Scientist: The target is an acylphosphatase from a Thermoanaerobaculia bacterium: MKTMSYRVTGRVQGVGFRAYVVRLARECGVVGWVRNDPDGTLAAEATGTDAALLSFAAGLRMGPPGAWVETLDAFVLNEVARSPRTDFAVED

The starting binder is a nanobody: EVQLVESGGGLVQPGGSLRLSCTASGMSSRINDIGWYRQAPGNQRELAATITTRGNPSYADSVKGRFTISRDKNTVYLQMNSLKPEDTAVYYCHLRRIELSGITYHYWGQGTQVTVSS

Here is the predicted structure of the unmutated complex.
């Protein structure tokens, strides 16, 4: 189990991306959160197995219909900073 | 899992020299660049030097001519000469890897303290 932080640029707000990410997280079996940031990017954090996180990152790179992902940057969080999350939710 | 092991920090007088090293393990094929960022107290982390897989270096203006980055396989070295008090910072090894999928992965070392003081 590890935690990843993600930043997504492109046409990623106003296109159903946050709802898409919640569904993606359930399908991949990761917990965490997703939000829109004021700079027009989408941010997410996900905790899961290596395999689940690979699937989750691939889904983020694809995005929902109507979105266009320009860049996806992924950062391994070094600490076991555990929010004891059991779900995946939109955070505003 | 990618791991970055840093060494070489310490305390040195102005005008002195230090050599930092960072060894990357776990996923050596797909390193796009590797290098050093530094963070002084009260400042944001900033690039000091980076080197590509082909050996092309890049430096922040503040260190040009004094620092030299070099790479031997999965180990990167930062030779720091003519050190100034302004170079005092925690130096972090940074590795950037771009997957064929277009996802960019970032890895950080634990940091090593460099202190330049008389």
């Amino acid at each position: 189990m590890k935690t990843m932080s993600y930043r997504v640029t492109g046409r990623v707000q106003g296109v159903g991306f946050r709802a898409y990410v919640v569904r993606l997280a359930r399908e991949c079996g990761v917990v965490g959160w997703v939000r829109n940031d004021p700079d027009g990017t989408l941010a997410a954090e996900a905790t899961g197995t290596d395999a689940a996180l690979l699937s989750f990152a691939a889904g983020l790179r694809m995005g929902p219909p109507g979105a266009w992902v320009e860049t996806l940057d992924a950062f391994v969080l070094n600490e076991v900073a555990r929010s004891p999350r059991t779900d995946f939710a939109v955070e505003d | 899992e990618v791991q970055l092991v840093e060494s070489g920090g310490g305390l040195v007088q102005p005008g002195g020299s230090l050599r930092l090293s960072c060894t990357a393990s776990g996923m050596s094929s797909r390193i796009n660049d590797i290098g050093w960022y530094r963070q002084a107290p009260g400042n944001q982390r900033e690039l000091a030097a980076t080197i590509t897989t082909r050996g092309n270096p890049s430096y922040a203006d503040s260190v040009k001519g004094r620092f030299t980055i070099s790479r031997d396989k999965n180990t990167v070295y930062l030779q720091m000469n003519s050190l100034k008090p302004e170079d005092t910072a925690v130096y972090y090894c940074h590795l950037r890897r771009i997957e064929l999928s277009g996802i960019t992965y970032h890895y950080w070392g634990q940091g090593t303290q460099v202190t330049v003081s008389s």

With each chain numbered sequentially, how does it sit?

Colleague: The structures and binding outcomes here are all computed predictions, not measurements. The binder's CDR3 runs alongside a target strand, with Thr104 and His106 hydrogen bonding backbone to backbone with it. His106 also hydrogen bonds to target Asp73 and rests against Phe75. Binder Ile103 lies between the strand's Leu72 and a target helix bearing Ala57 and Arg61. Binder Tyr105 meets target Met4 and Ala74, and Tyr107 meets target Val76. In the framework, Glu1 forms a salt bridge with target Lys2 but sits near the like-charged Asp50.

Scientist: Say whether R97I/S101L/T104R raises binding.

Colleague: It does, in the prediction, and this mutant becomes the template. Ser101 only grazed target Arg61, whereas Leu101 makes a backbone hydrogen bond to it and nestles against the helix's Ala58. Arg104 keeps threonine's backbone bonds to target Leu72 and Ala74, adding contact with Thr71 and a salt bridge to Asp73. Position 97 has no lasting contact either way, and binder Glu1 trades its earlier contacts for proximity to target Glu79. Both the hydrophobic contact and the charge pair could contribute.

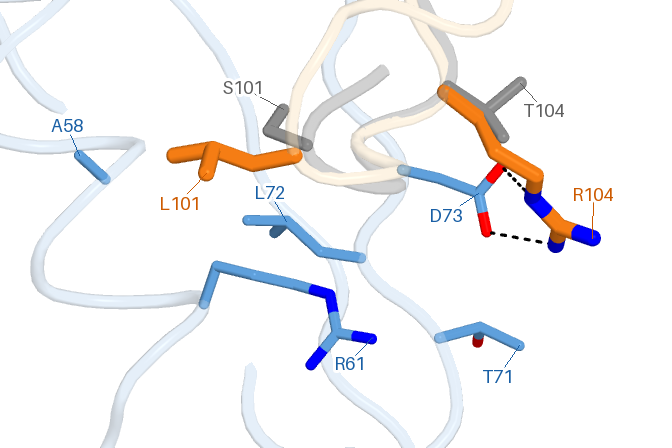
T104R and S101L near target Ala58, Arg61 and Asp73, with old side chains gray, new ones orange and target residues blue. Only one of the repeated predictions is pictured each time, with dashes for its possible hydrogen bonds; the description keeps to bonds found in a majority of the models.

Scientist: Can I order L101Q/I103F/R104T without worrying about losing binding?

Colleague: No, predicted binding drops sharply, and there is no reliable pose to inspect. The starting design docked with Thr104, so I suspect the other mutations. Glutamine makes the helix contact polar, and phenylalanine may be too bulky for Ile103's place between the target's helix and strand.

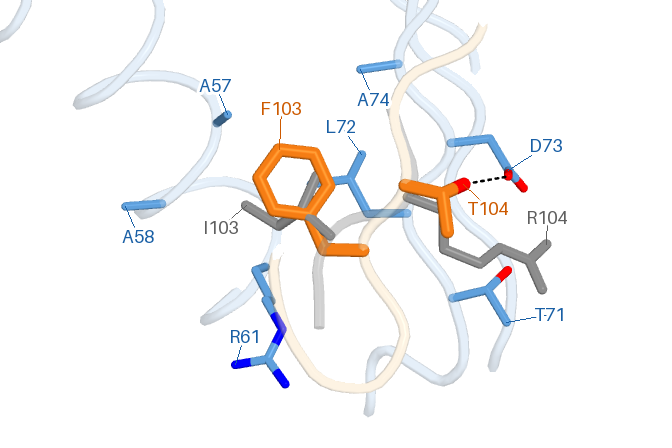
R104T and I103F near target Ala57, Arg61, Leu72 and Asp73.

Scientist: Does I103K/R104H/H106F improve binding, or is it a liability?

Colleague: It's predicted to be a severe liability, with the docking left uncertain. Lysine brings a positive charge to a largely hydrophobic spot beside target Arg61. The other mutations probably give up both the salt bridge and the hydrogen bond to target Asp73.

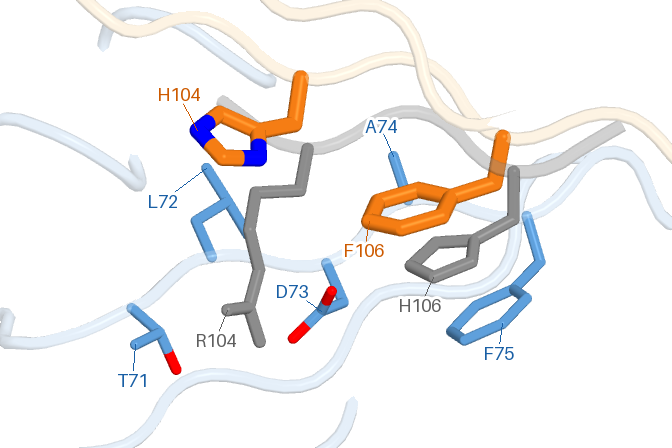
R104H and H106F, overlaid on the template's pose, near target Leu72, Asp73 and Phe75.

Scientist: Is T53S/E99D/R104S harmful or helpful?

Colleague: Helpful, according to the prediction, so this is now the template, with Ile97 and Leu101 retained. Ser104 loses the salt bridge to target Asp73 and the Thr71 contact, yet still touches Asp73 and keeps its backbone bonds. The salt bridge therefore seems dispensable. Binder positions 53, in CDR2, and 99 make no sustained contact before or after. Binder Glu1 no longer sits near target Glu79, which may ease repulsion, but the contacts don't clearly explain the gain.

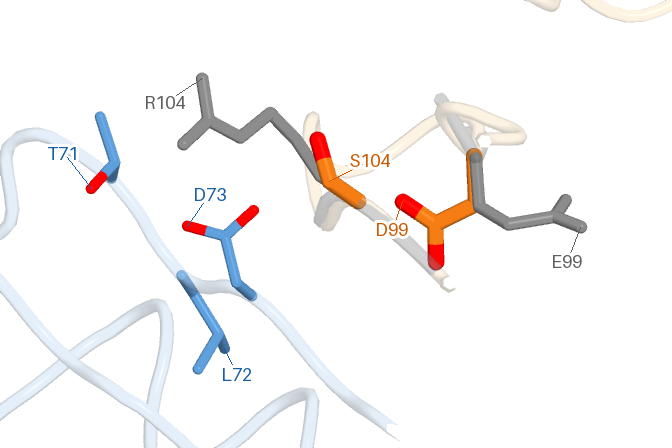
R104S and E99D, with target Thr71, Leu72 and Asp73.

Scientist: Does I103W/H106Y/Y107L render the binder less effective at binding the target?

Colleague: Yes, far less effective in the model, which finds no convincing placement. Tryptophan may overfill Ile103's niche, tyrosine may not reproduce histidine's bond to target Asp73, and leucine removes the ring lying against target Val76.

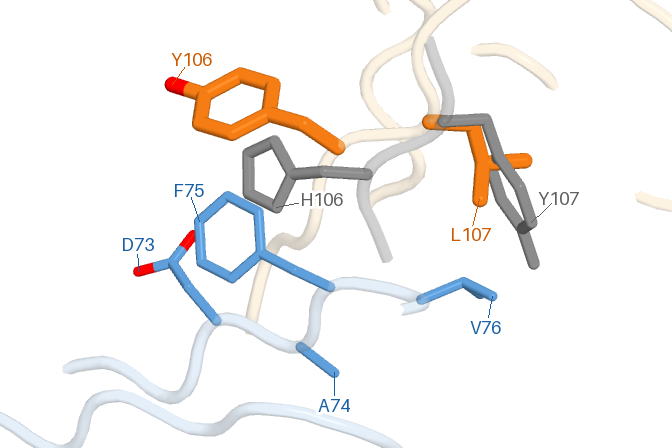
H106Y and Y107L, overlaid on the template's pose, near target Asp73, Phe75 and Val76.

Scientist: Say whether L101K/I103F/S104G raises binding.

Colleague: It doesn't; it lowers predicted binding greatly, and the binding mode is unresolved. Lys101 could repel target Arg61, phenylalanine again enlarges position 103, and glycine may loosen the stretch that pairs with the target strand.

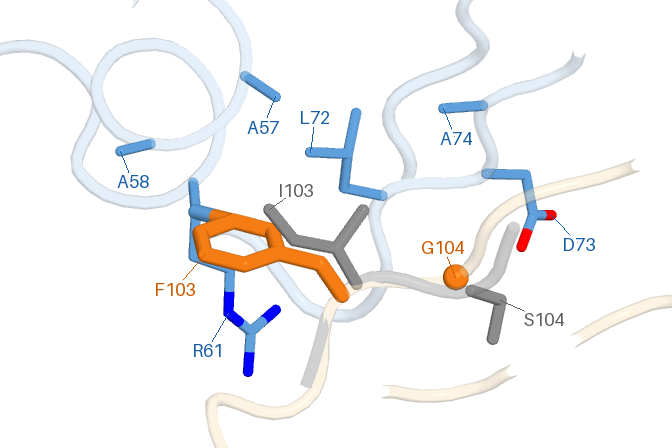
I103F and S104G near target Ala57, Arg61, Leu72 and Asp73.

Scientist: Can I order G102D/I103D/Y105P without worrying about losing binding?

Colleague: No, expect a steep drop, with no trustworthy pose. Gly102 only brushed target Arg61 and Leu72, but Asp103 puts a charge where isoleucine made hydrophobic contact. Proline removes the ring beside target Met4 and probably distorts the paired backbone.

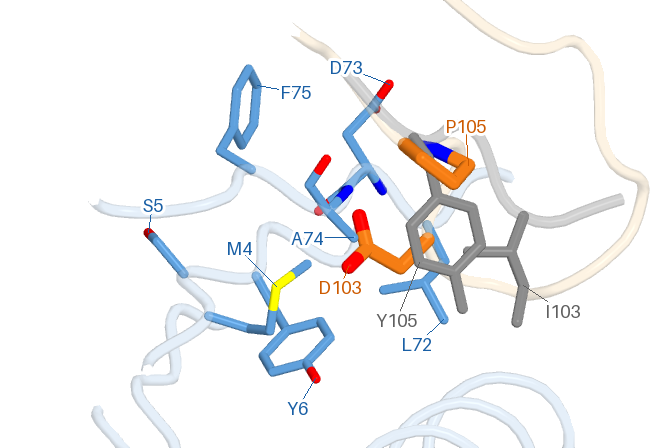
I103D and Y105P, overlaid on the template's pose, near target Met4, Leu72 and Ala74.

Scientist: Does I103M/Y105V/H106F improve binding, or is it a liability?

Colleague: It's a major liability in the prediction, which yields no dependable complex. All the new side chains are hydrophobic, so that property alone seems insufficient. Methionine lacks isoleucine's branching, valine may fall short of target Met4, and phenylalanine's ring cannot hydrogen bond to target Asp73.

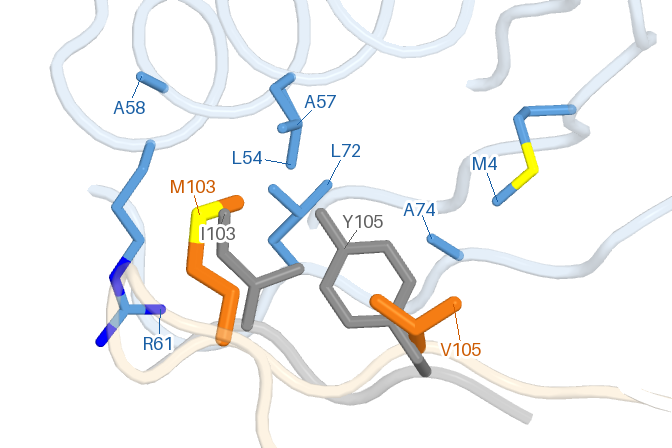
I103M and Y105V near target Met4, Ala57, Leu72 and Ala74.

Scientist: Is L101F/I103L/Y107D harmful or helpful?

Colleague: Very harmful, by the prediction, and the binder has no settled position. Aspartate is a poor partner for target Val76, and Phe101 adds bulk at the helix. With those alongside, I can't tell whether the modest change to leucine at 103 matters.

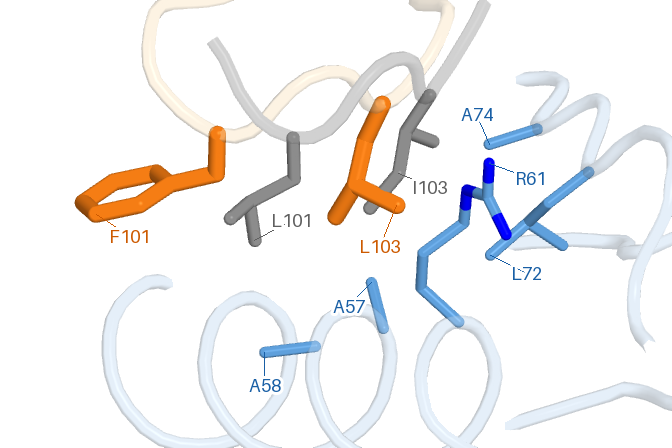
I103L and L101F, overlaid on the template's pose, near target Ala57, Ala58, Arg61 and Leu72.

Scientist: Does S104R/H106S/Y107V render the binder less effective at binding the target?

Colleague: Yes, it's predicted to be much less effective, without a credible pose. An earlier template carried Arg104, which points toward the other mutations. They replace rings with small side chains, probably leaving target Phe75 and Val76 poorly covered.

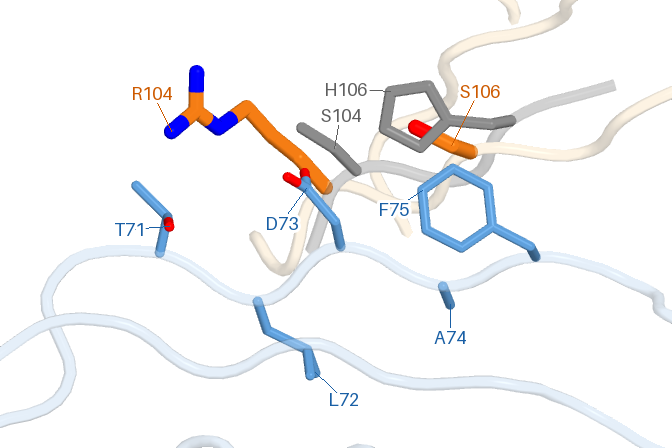
H106S and S104R near target Leu72, Asp73 and Phe75.

Scientist: Say whether G102A/S104D/Y107V raises binding.

Colleague: It doesn't; computed binding falls a long way. Ala102 gains a backbone hydrogen bond to target Arg61, and Asp104 keeps the strand pairing. However, Asp104 puts its negative charge beside target Asp73, and Val107 loses the contact with target Val76. That repulsion and the lost contact are the likely costs.

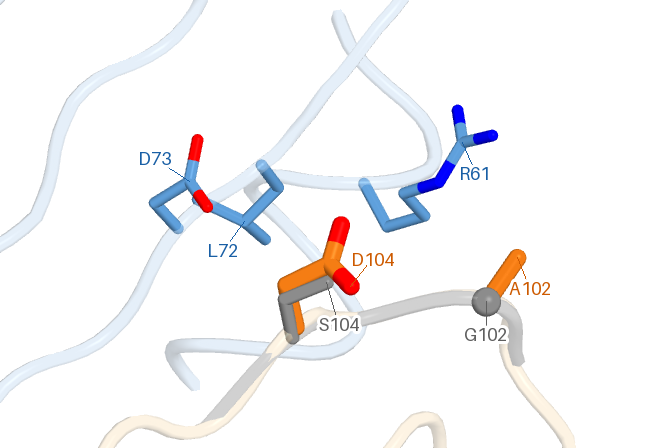
S104D and G102A near target Arg61, Leu72 and Asp73.

Scientist: Can I order Y105W/H106F/Y107F without worrying about losing binding?

Colleague: No, binding is expected to drop heavily. Trp105 keeps target Met4 and Ala74 and also reaches the helix's Leu54 and Ala57, while Phe107 still meets target Val76. Phe106 retains its backbone bond and its fit against target Asp73 and Phe75, but loses the hydrogen bond to Asp73. That loss may outweigh the extra contact, though tryptophan's bulk or the missing tyrosine hydroxyls could also matter.

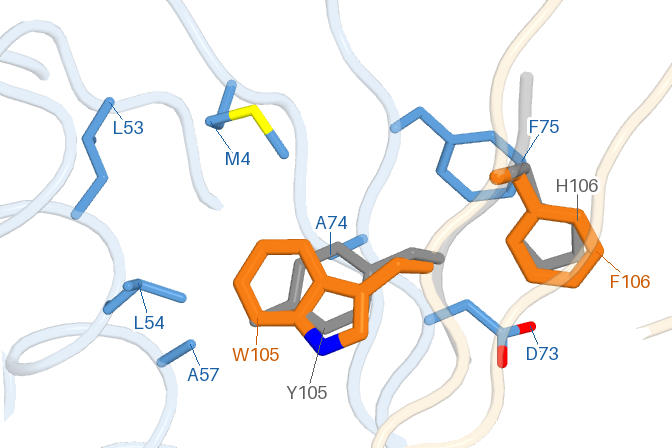
H106F and Y105W near target Met4, Leu54, Ala57, Asp73 and Phe75.

Scientist: Does L101I/I103T/Y107D improve binding, or is it a liability?

Colleague: The model makes it a serious liability. Ile101 preserves leucine's contacts. The smaller, more polar Thr103 keeps target Leu72 but loses Ala57 and Arg61, and Asp107 hardly reaches target Val76. Reduced hydrophobic contact at 103 and 107 is the plausible cause.

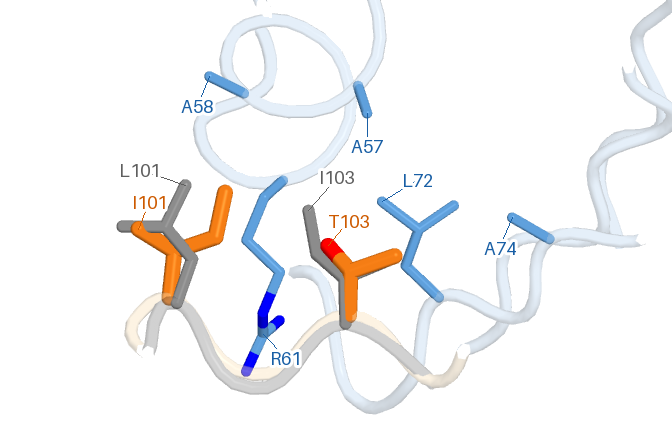
I103T and L101I near target Ala57, Ala58, Arg61 and Leu72.

Scientist: Is L101N/H106K/Y107K harmful or helpful?

Colleague: Strongly harmful, as modelled, with no clear docking arrangement. Lys106 could in principle pair with target Asp73, but flexible, charged lysines probably substitute poorly for rings against target Phe75 and Val76. Asparagine also makes the contact with target Ala58 polar.

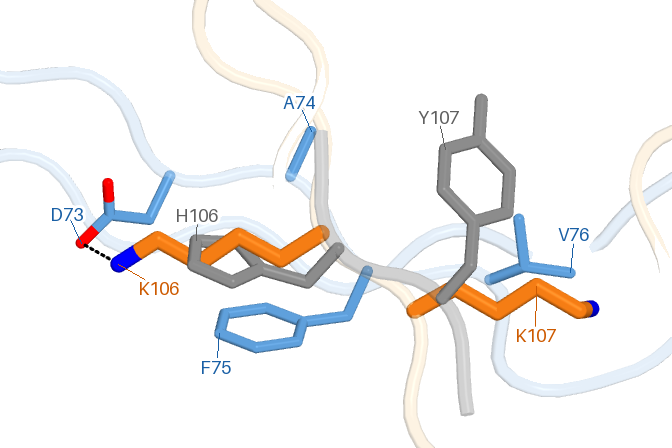
H106K and Y107K near target Asp73, Phe75 and Val76.

Scientist: Does G102K/I103M/S104D render the binder less effective at binding the target?

Colleague: Yes, far less effective by prediction, and its placement is in doubt. Going by the template, Lys102 would sit near target Arg61 and Asp104 near target Asp73, so both risk repulsion. Methionine also reshapes the contact between the target's helix and strand.

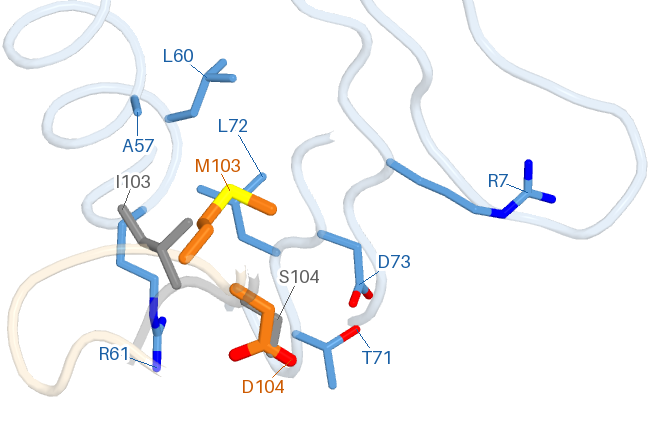
I103M and S104D, overlaid on the template's pose, near target Ala57, Arg61, Leu72 and Asp73.

Scientist: Say whether S104G/Y105F/Y107H raises binding.

Colleague: It doesn't; it lowers predicted binding, though not drastically. Gly104 keeps the backbone bonds but no longer touches target Asp73. Phe105 retains target Ala74 but loses Met4, and His107 lets go of target Val76. Binder Arg96 gains a salt bridge to target Asp73, which apparently doesn't make up for those losses.

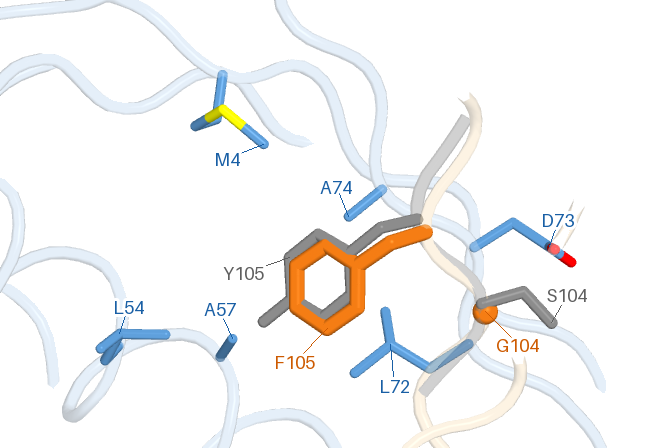
S104G and Y105F near target Met4, Leu72, Asp73 and Ala74.

Scientist: Which design comes out best overall?

Colleague: The template carrying T53S/R97I/E99D/S101L/T104S relative to the start. It has a confidently modelled interface and is predicted to bind far better than the starting design: EVQLVESGGGLVQPGGSLRLSCTASGMSSRINDIGWYRQAPGNQRELAATITSRGNPSYADSVKGRFTISRDKNTVYLQMNSLKPEDTAVYYCHLRIIDLLGISYHYWGQGTQVTVSS

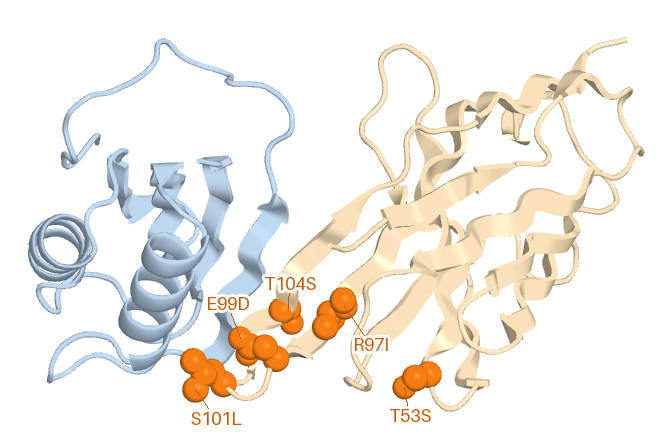
The whole final complex, with the target pale blue, the binder pale orange and side chains that differ from the start as orange spheres.

Scientist: So what does this target want from a binder?

Colleague: The predictions favor a CDR3 that pairs with the target strand through the backbones of 104 and 106, with well-fitted side chains around it. They favor leucine at 101 against target Ala58, glycine at 102, and isoleucine at 103 bridging target Ala57, Arg61 and Leu72. Position 104 accommodates serine, threonine or arginine, with serine in the best design. Tyr105 covers target Met4 and Ala74, His106 combines a ring against target Phe75 with a hydrogen bond to Asp73, and Tyr107 covers target Val76.

They disfavor a negative charge beside target Asp73, positive charges near target Arg61, proline in the paired stretch, and small or charged replacements for the rings. Every mutant that replaces Ile103 or His106 is predicted to bind far worse. Since no mutation appears alone, these preferences are inferences, but the safest reading is to preserve Ile103, Tyr105, His106 and Tyr107.